Binder variants against a thiamine-binding protein domain-containing protein

The target is a bacterial thiamine-binding protein domain-containing protein: MPSYRAILPIGDIHPGHNPEEVMDSAVAAVSSIATVEHTDIQILSNVPQIVVRFSLEDDGDAHFVADAMADAVSRVATTGPGRLLLRRGGRWVPR

The starting design is a minibinder of 93 residues: SLPERQRALFDEALAVIEAFRQKLEEADTPEEAVEIFEVDYRAFKARFEPRFRALGLGNTVDFMFLAMKLMLRSAYKAKGGDPADLPGVFASV

Predicted starting complex, target first:
């Protein structure tokens, strides 16, 4: 089963919300469609990146999962452009 | 300059988080991982939270707090603990 990473930069958290809610929103959205394998936070150039690794049988649905994640998170925080990576041959390649 | 001071603060905080991650990796039991977290997390907040907030980087440091919690969850699980036993918000992540 193919493995993916959805990566979403996070800007400002909306008033009344917190980072745990941002992560929970991301995980809830992904898990409704796919199998969540791992969650992580990376900070690049002072910008937090939510990273959700997931598995999905049909490659054609991976962008839908990443978009669903971004849409859910956008309700509680501002977001930057998301990225989708595919695990291929021991490497992560853009999808 | 302000960008240079922000970079220095960022690098200092990330170095402390990396040292924390290494301590968790070296812990022998899930209970030891929790003990390390309680000490290091409190120290990290006291040292960095006011400095990040003074620079308008409150969101950044809040995500660093979450990153440390996720590191604890990962270490706790790797050492045989059930993440559902972790207090508070950690149980769901």
């Amino acid at each position: 089963m193919p493995s993916y990473r959805a990566i979403l930069p996070i800007g400002d958290i909306h008033p009344g919300h917190n980072p745990e809610e941002v992560m929970d929103s991301a995980v809830a959205a992904v898990s409704s469609i796919a199998t969540v394998e791992h969650t992580d936070i990376q900070i690049l150039s002072n910008v937090p990146q939510i990273v959700v690794r997931f598995s999905l049988e049909d490659d054609g649905d991976a962008h839908f999962v990443a978009d669903a994640m971004a849409d859910a998170v956008s309700r509680v925080a501002t977001t930057g452009p998301g990225r989708l990576l595919l695990r291929r041959g021991g490497r992560w390649v853009p999808r | 300059s302000l960008p240079e001071r922000q970079r220095a603060l960022f690098d200092e905080a990330l170095a402390v988080i990396e040292a924390f991650r290494q301590k968790l990796e070296e812990a022998d039991t899930p209970e030891e991982a929790v003990e390390i977290f309680e000490v290091d997390y409190r120290a990290f907040k006291a040292r960095f939270e006011p400095r990040f907030r003074a620079l308008g980087l409150g969101n950044t440091v809040d995500f660093m707090f979450l990153a440390m919690k996720l590191m604890l969850r990962s270490a706790y699980k790797a050492k045989g603990g059930d993440p559902a036993d972790l207090p508070g918000v950690f149980a769901s992540v």

Every structure and binding effect described here is a computational prediction, not a measurement.

My colleague thinks that changing the binder's Phe63 to Asp and Lys69 to Leu weakens binding relative to the starting design. Is that true?

Result: Yes, predicted binding is far weaker, and the starting design stays. In helix 3, Phe63 lies against the target's Ile10, Ile13, Pro19, Val22, Ile41, Pro48 and Ile50, while Lys69 forms a salt bridge with target Glu20. The variant cannot be placed reliably on the target. Burying a charge in that hydrophobic pocket is probably costly, though the two replacements are not separated here.

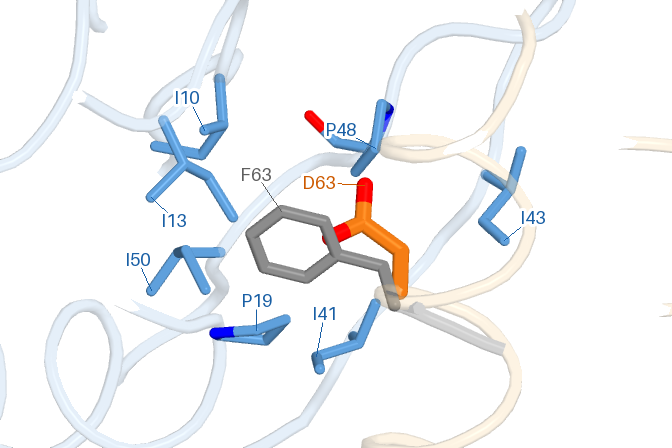
Phe63 to Asp, laid onto the earlier pose near target Ile10, Ile13 and Ile41, with the old side chain gray, the new one orange and target residues blue. In every panel, a dashed line is a polar contact in that particular model; the text counts only contacts that most of the models share.

Is changing the binder's Phe10 to Tyr and Leu66 to Tyr harmful or helpful?

Result: Very harmful, the prediction says, so neither is kept. Phe10 in helix 1 rests on target Asn46, and Leu66 in helix 3 on target Pro19, Glu20 and Ile41. No dependable complex emerges to show which tyrosine is poorly accommodated.

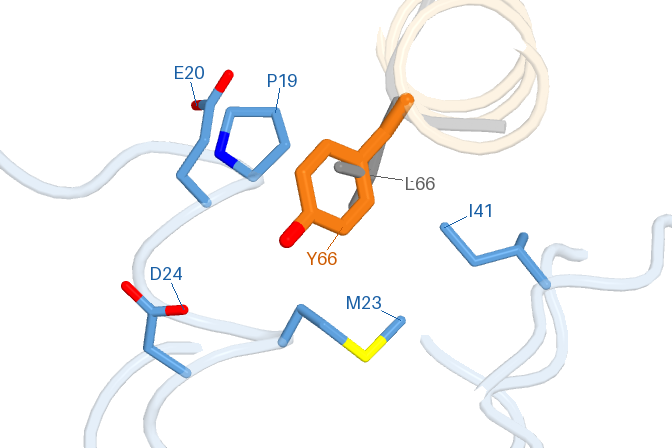
Leu66 to Tyr, with target Pro19, Glu20, Met23 and Ile41.

With the binder's Arg7 changed to Gln, is binding tightened or loosened?

Result: Tightened, as modelled, and this becomes the best design so far. Arg7 in helix 1 has no lasting contact, whereas Gln7 hydrogen-bonds to Asn46 in a target loop. An amide can both donate and accept hydrogen bonds, which plausibly suits an asparagine partner. The gain comes even though binder Leu70 loses touch with target Ile41.

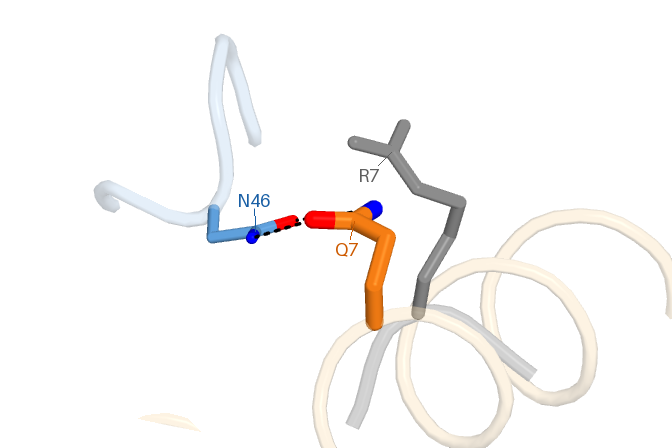
Arg7 to Gln, with target Asn46.

I only have budget for variants that improve binding. Does changing the binder's Phe63 to Val qualify?

Result: It doesn't; computed binding falls sharply, and Phe63 stays. With valine, the binder has no reliably modelled position on the target. Valine is hydrophobic but much smaller, which suggests that the pocket around target Ile10, Ile13 and Ile41 needs a side chain large enough to fill it.

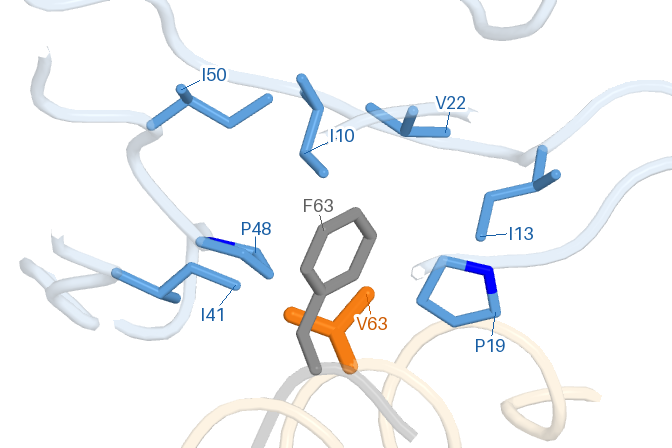
Phe63 to Val, among target Ile10, Ile13, Val22, Ile41 and Ile50.

Would changing the binder's Lys69 to Asp give poorer binding than the best design so far, as my colleague suspects?

Result: No, predicted binding is comparable, and Lys69 is retained. The salt bridge to target Glu20 gives way to two neighbouring negative charges, while binder Phe90 gains contact with target Pro19 and Glu20. Either the bridge contributes little or the new packing offsets its loss.

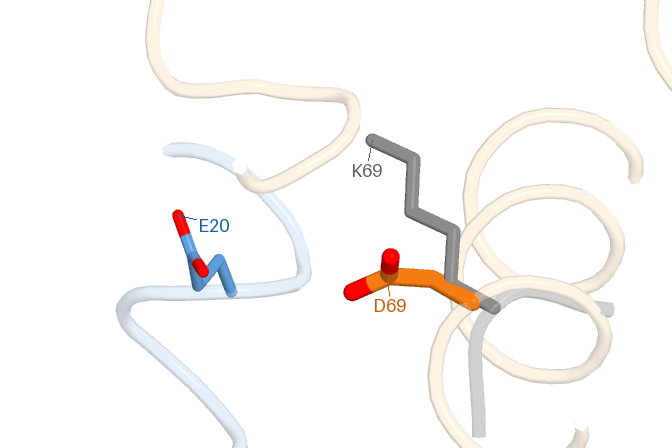
Lys69 to Asp, with target Glu20.

Does the binder replacement Thr60 to Val harm or help?

Result: It is predicted to help, and it is carried forward. Thr60 in helix 3 only grazes target Asn46 and Pro48, but Val60 settles against that proline. Valine has nearly the shape of threonine, with a methyl in place of the hydroxyl, and probably suits the nonpolar ring better.

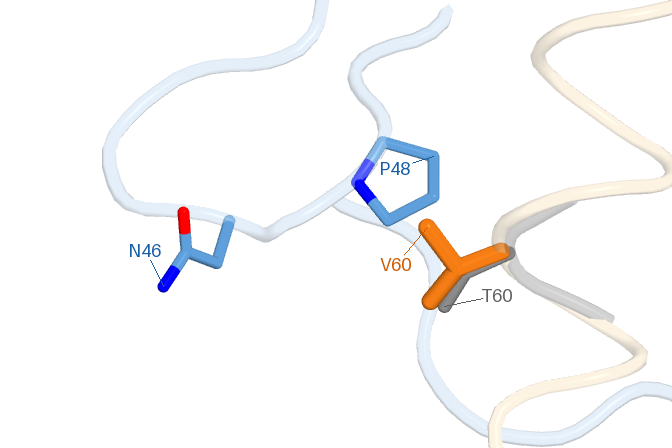
Thr60 to Val, with target Asn46 and Pro48.

Does changing the binder's Val60 to Asn tighten binding or loosen it?

Result: It loosens it, by the look of the prediction, so Val60 stays. Asparagine gives up the packing on target Pro48 and merely brushes target Asn46. Like threonine, it may be too polar for this spot.

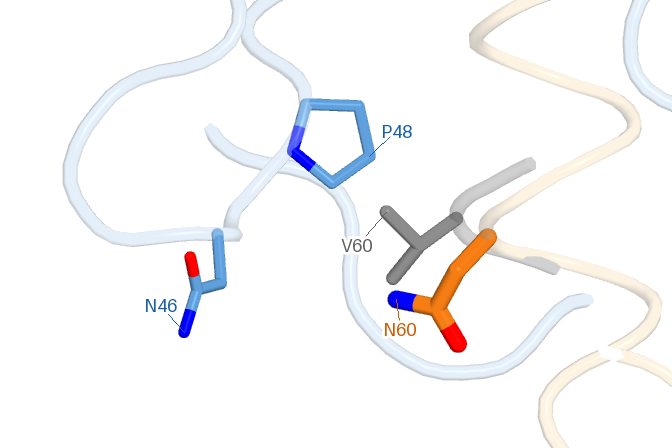
Val60 to Asn, with target Asn46 and Pro48.

If I can pay only for stronger binders, does a design with Leu66 to Lys and Ala67 to Leu qualify?

Result: It doesn't; expected binding drops steeply, and both are set aside. Binder Leu66 and Ala67 both lean on Ile41 in a target strand, and the variant yields no trustworthy complex. Lysine may bring charge onto a largely nonpolar patch, and leucine may crowd the space alanine occupies, but either could be responsible.

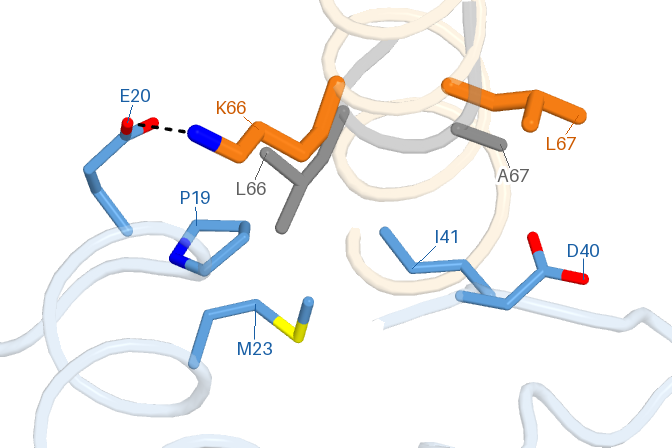
Leu66 to Lys and Ala67 to Leu, with target Pro19, Glu20 and Ile41.

My colleague expects weaker binding from the binder replacements Phe10 to His and Asn59 to His. Do you agree?

Result: No, computed binding is about the same, and neither is adopted. Phe10, now against target Ile43 and Asn46, becomes a histidine that lies on target Ser45 and Asn46 and hydrogen-bonds to their backbone. In helix 3, position 59 shifts from target Ile13 to Asp12.

Elsewhere, binder Gln6 gains a backbone hydrogen bond to target Asn46, and binder Gln7 and Leu57 meet target Ser45 and Asn46, respectively. However, the Gln7 hydrogen bond disappears, and binder Leu14 and Val60 leave target Ile43 and Pro48. Gains and losses seem to cancel.

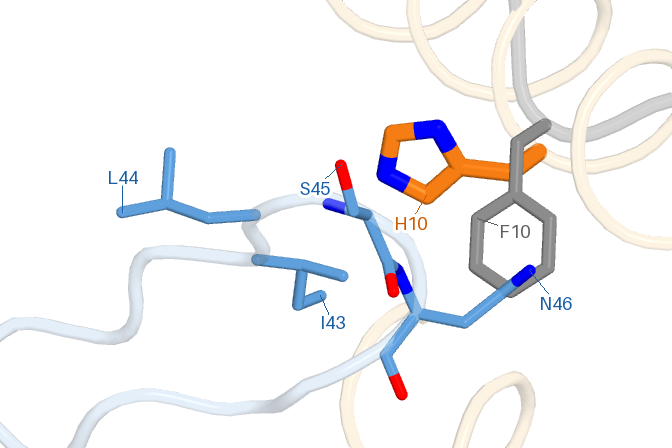
Phe10 to His, with target Ile43, Ser45 and Asn46.

Is changing the binder's Met64 to Gln harmful or helpful?

Result: Strongly harmful, as predicted, so Met64 stays. Both side chains reach from helix 3 to target Ile43, but with glutamine the binder's Gln7, Leu14 and Val60 lose their respective contacts with target Asn46, Ile43 and Pro48. A polar amide on this hydrophobic surface may unsettle the surrounding interface despite its similar length.

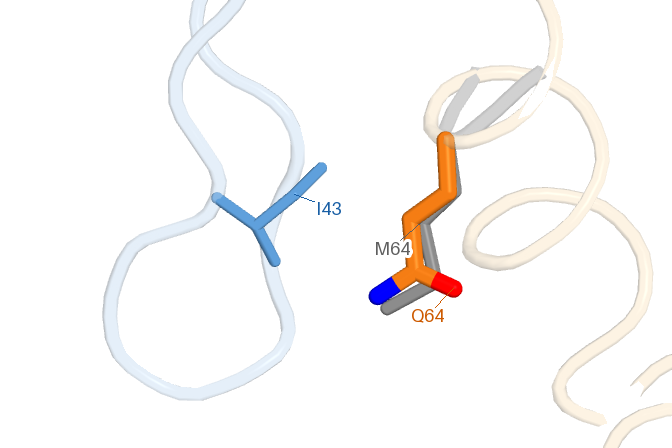
Met64 to Gln, with target Ile43.

With the binder replacements Val60 to Ser and Lys69 to His, is binding tightened or loosened?

Result: Greatly loosened in the prediction, and both are dropped. Ser60 loses target Pro48 and hardly reaches target Asn46. His69 forms no salt bridge with target Glu20, and binder Leu66 also parts from that glutamate. Earlier single replacements cast more suspicion on the polar serine, but histidine may contribute too.

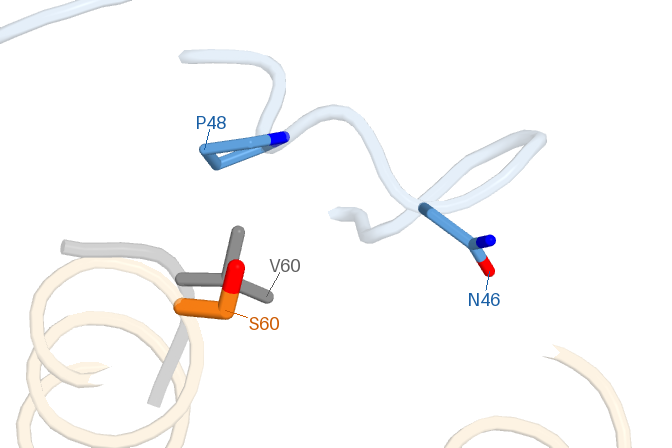
Val60 to Ser, with target Asn46 and Pro48.

My budget covers only improvements. Does changing the binder's Gln7 to Leu make the cut?

Result: It doesn't; modelled binding goes down, and Gln7 stays. Leucine's side chain cannot hydrogen-bond and only skims target Asn46, which supports the idea that glutamine helps through its amide.

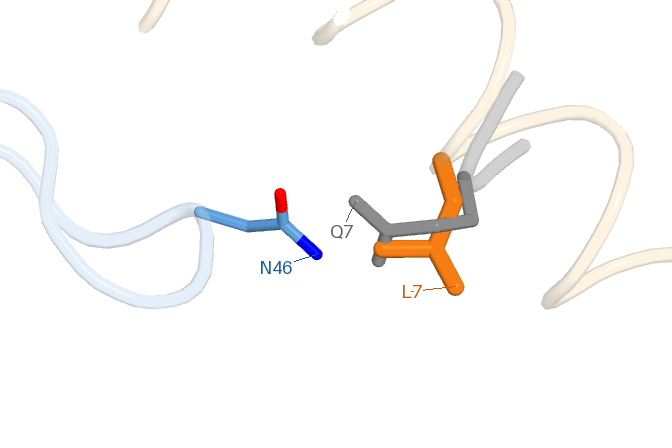
Gln7 to Leu, with target Asn46.

Is it true, as my colleague thinks, that a binder with Phe10 to Ser and Asn59 to Gln binds more poorly than the best design so far?

Result: No, it is predicted to bind far more strongly, and both replacements are carried forward. Ser10 trades packing on target Ile43 and Asn46 for a hydrogen bond to that asparagine. Where Asn59 simply touches target Ile13, Gln59 lies along target Asp12 and Ile13 and hydrogen-bonds to the backbone of target Gly11 and Ile13. Its extra methylene probably brings the amide within reach of this loop.

Binder Leu57 and Val60 also close onto target Asn46, while Gln7 loses its hydrogen bond and Val60 leaves target Pro48. Neither replacement can be credited alone.

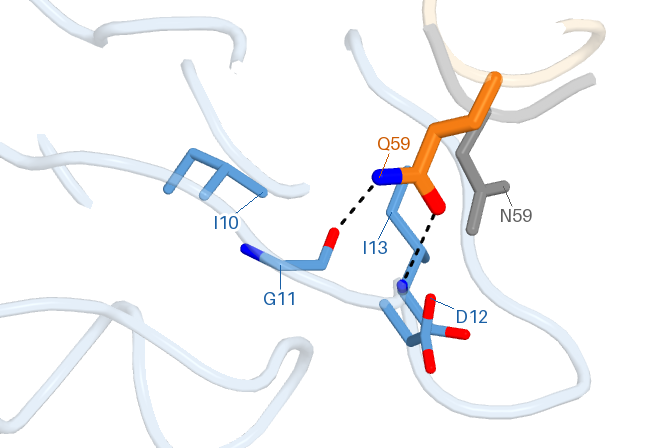
Asn59 to Gln, with target Gly11, Asp12 and Ile13.

Are the binder replacements Leu57 to Thr and Phe63 to Tyr harmful or helpful?

Result: Very harmful to computed binding, so neither is kept. Thr57 in helix 3 loses the contact with target Asn46. Tyr63 remains in the pocket but no longer touches target Val22. Its hydroxyl is probably unwelcome among nonpolar side chains, although the loss at position 57 may share the blame.

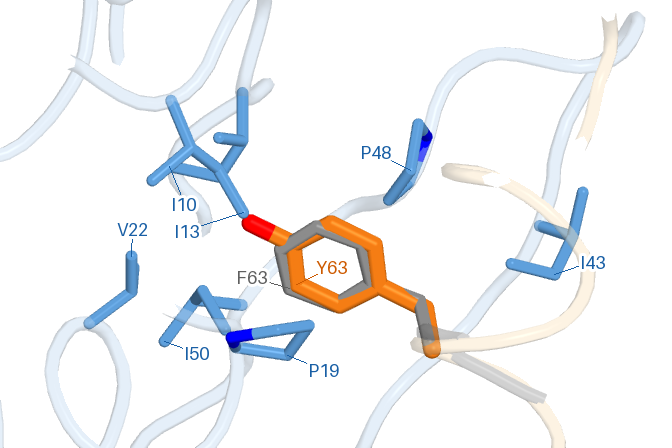
Phe63 to Tyr, among target Ile10, Ile13, Pro19, Val22 and Pro48.

With the binder's Glu38 changed to Leu and Ala67 to Gly, is binding tightened or loosened?

Result: Tightened, according to the prediction, making this the best design so far. Position 38 in helix 2 has no persistent target contact before or after, and Gly67 only grazes target Ile41, where alanine sits against it. The contacts do not explain the gain or show which replacement supplies it.

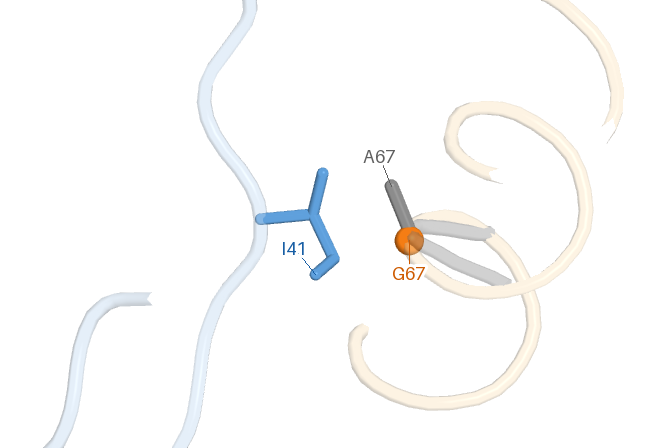
Ala67 to Gly, with target Ile41.

I can fund only variants that bind better. Does changing the binder's Leu66 to Phe qualify?

Result: It doesn't; predicted binding is flat, and Leu66 stays. Phenylalanine keeps the contacts with target Pro19, Glu20 and Ile41 and adds Met23 on the target's helix. Binder Phe63 loses target Val22, however, which may offset the extra packing.

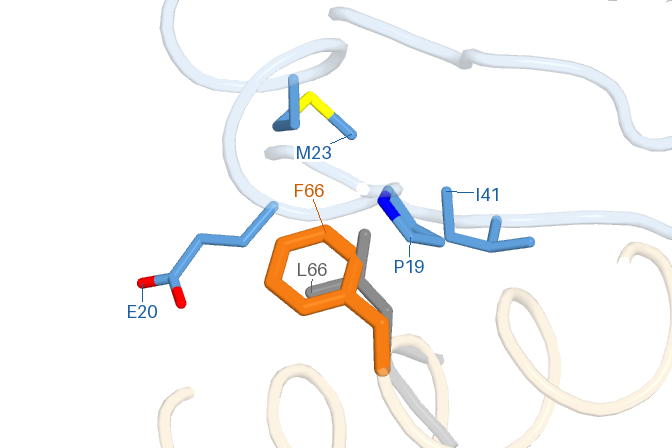
Leu66 to Phe, with target Pro19, Glu20, Met23 and Ile41.

My colleague believes that changing the binder's Asp62 to Glu weakens binding. What is your opinion?

Result: Modelled binding is comparable, and Asp62 is retained. Either acid rests on target Pro19 from helix 3, so the added length appears to offer nothing new.

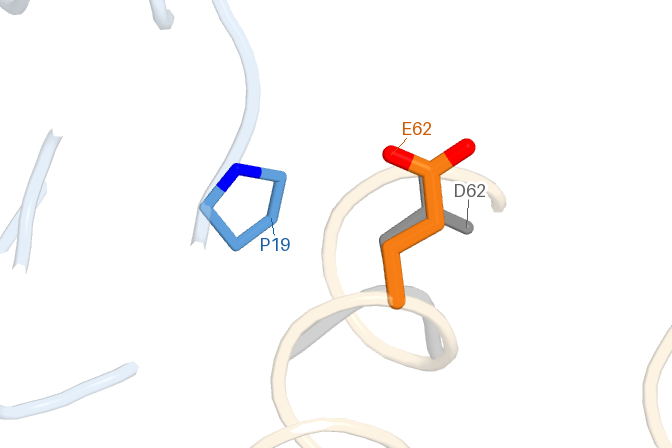
Asp62 to Glu, with target Pro19.

Is changing the binder's Leu66 to Trp harmful or helpful?

Result: Severely harmful in the prediction, so Leu66 stays. Tryptophan touches target Glu20 and Ile41 but loses target Pro19, while binder Leu70 regains target Ile41. Since phenylalanine is tolerated, the larger double ring may be too bulky to sit well here.

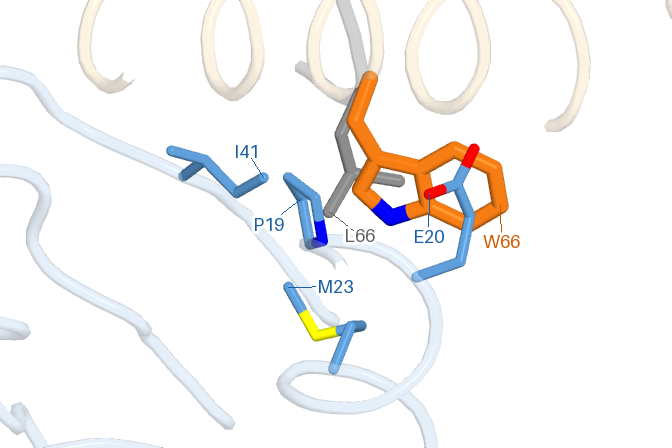
Leu66 to Trp, with target Pro19, Glu20, Met23 and Ile41.

Do the binder replacements Leu57 to Ile and Leu70 to Gly tighten binding or loosen it?

Result: They are expected to loosen it, and neither is adopted. Ile57 keeps only a faint contact with target Asn46, and Gly70 gives up leucine's packing on target Thr39 and Asp40. Glycine may also destabilize helix 3, but the two replacements cannot be weighed separately.

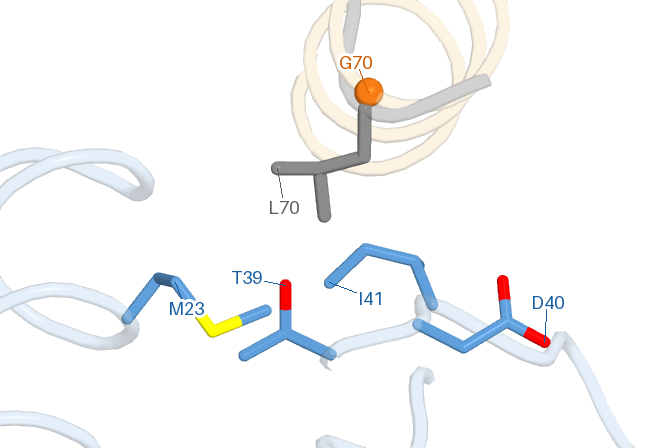
Leu70 to Gly, with target Thr39, Asp40 and Ile41.

The best design overall carries Arg7 to Gln, Phe10 to Ser, Glu38 to Leu, Asn59 to Gln, Thr60 to Val and Ala67 to Gly. It is predicted to bind far better than the starting design, with a confidently modelled interface.

Its sequence is: SLPERQQALSDEALAVIEAFRQKLEEADTPEEAVEIFLVDYRAFKARFEPRFRALGLGQVVDFMFLGMKLMLRSAYKAKGGDPADLPGVFASV

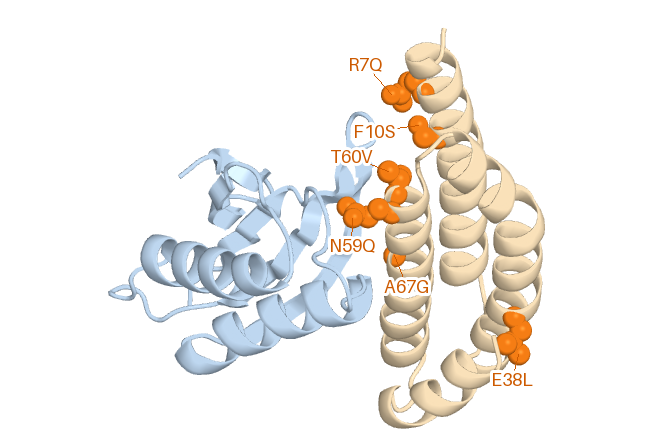
The whole final complex, with the target pale blue, the binder pale orange and the side chains that differ from the start as orange spheres.

What does this target want from a binder?

The predictions favor a hydrophobic centre on the binder's helix 3. Phe63 fills the pocket lined by target Ile10, Ile13, Pro19, Val22, Ile41, Pro48 and Ile50. Binder Met64 and Val60, joined by Leu14 from helix 1, cover target Ile43. Leucine or phenylalanine at binder position 66 covers target Pro19, Glu20 and Ile41.

At the edges, they favor hydrogen bonds to the target's loops, with binder Ser10 and Gln59, taken as a pair, reaching target Asn46 and the backbone of Gly11 and Ile13. Binder Gln7 is preferred to arginine or leucine, though its hydrogen bond is absent from the final design. Keeping the binder's Leu57 and Leu70 also looks prudent, whereas Asp62 tolerates glutamate and Lys69 even tolerates aspartate.

They argue against valine at binder position 63, tryptophan at 66 and polar side chains at 60 or 64. Aspartate or tyrosine at 63, lysine or tyrosine at 66 and leucine at 67 also look risky, though each appears only alongside another replacement.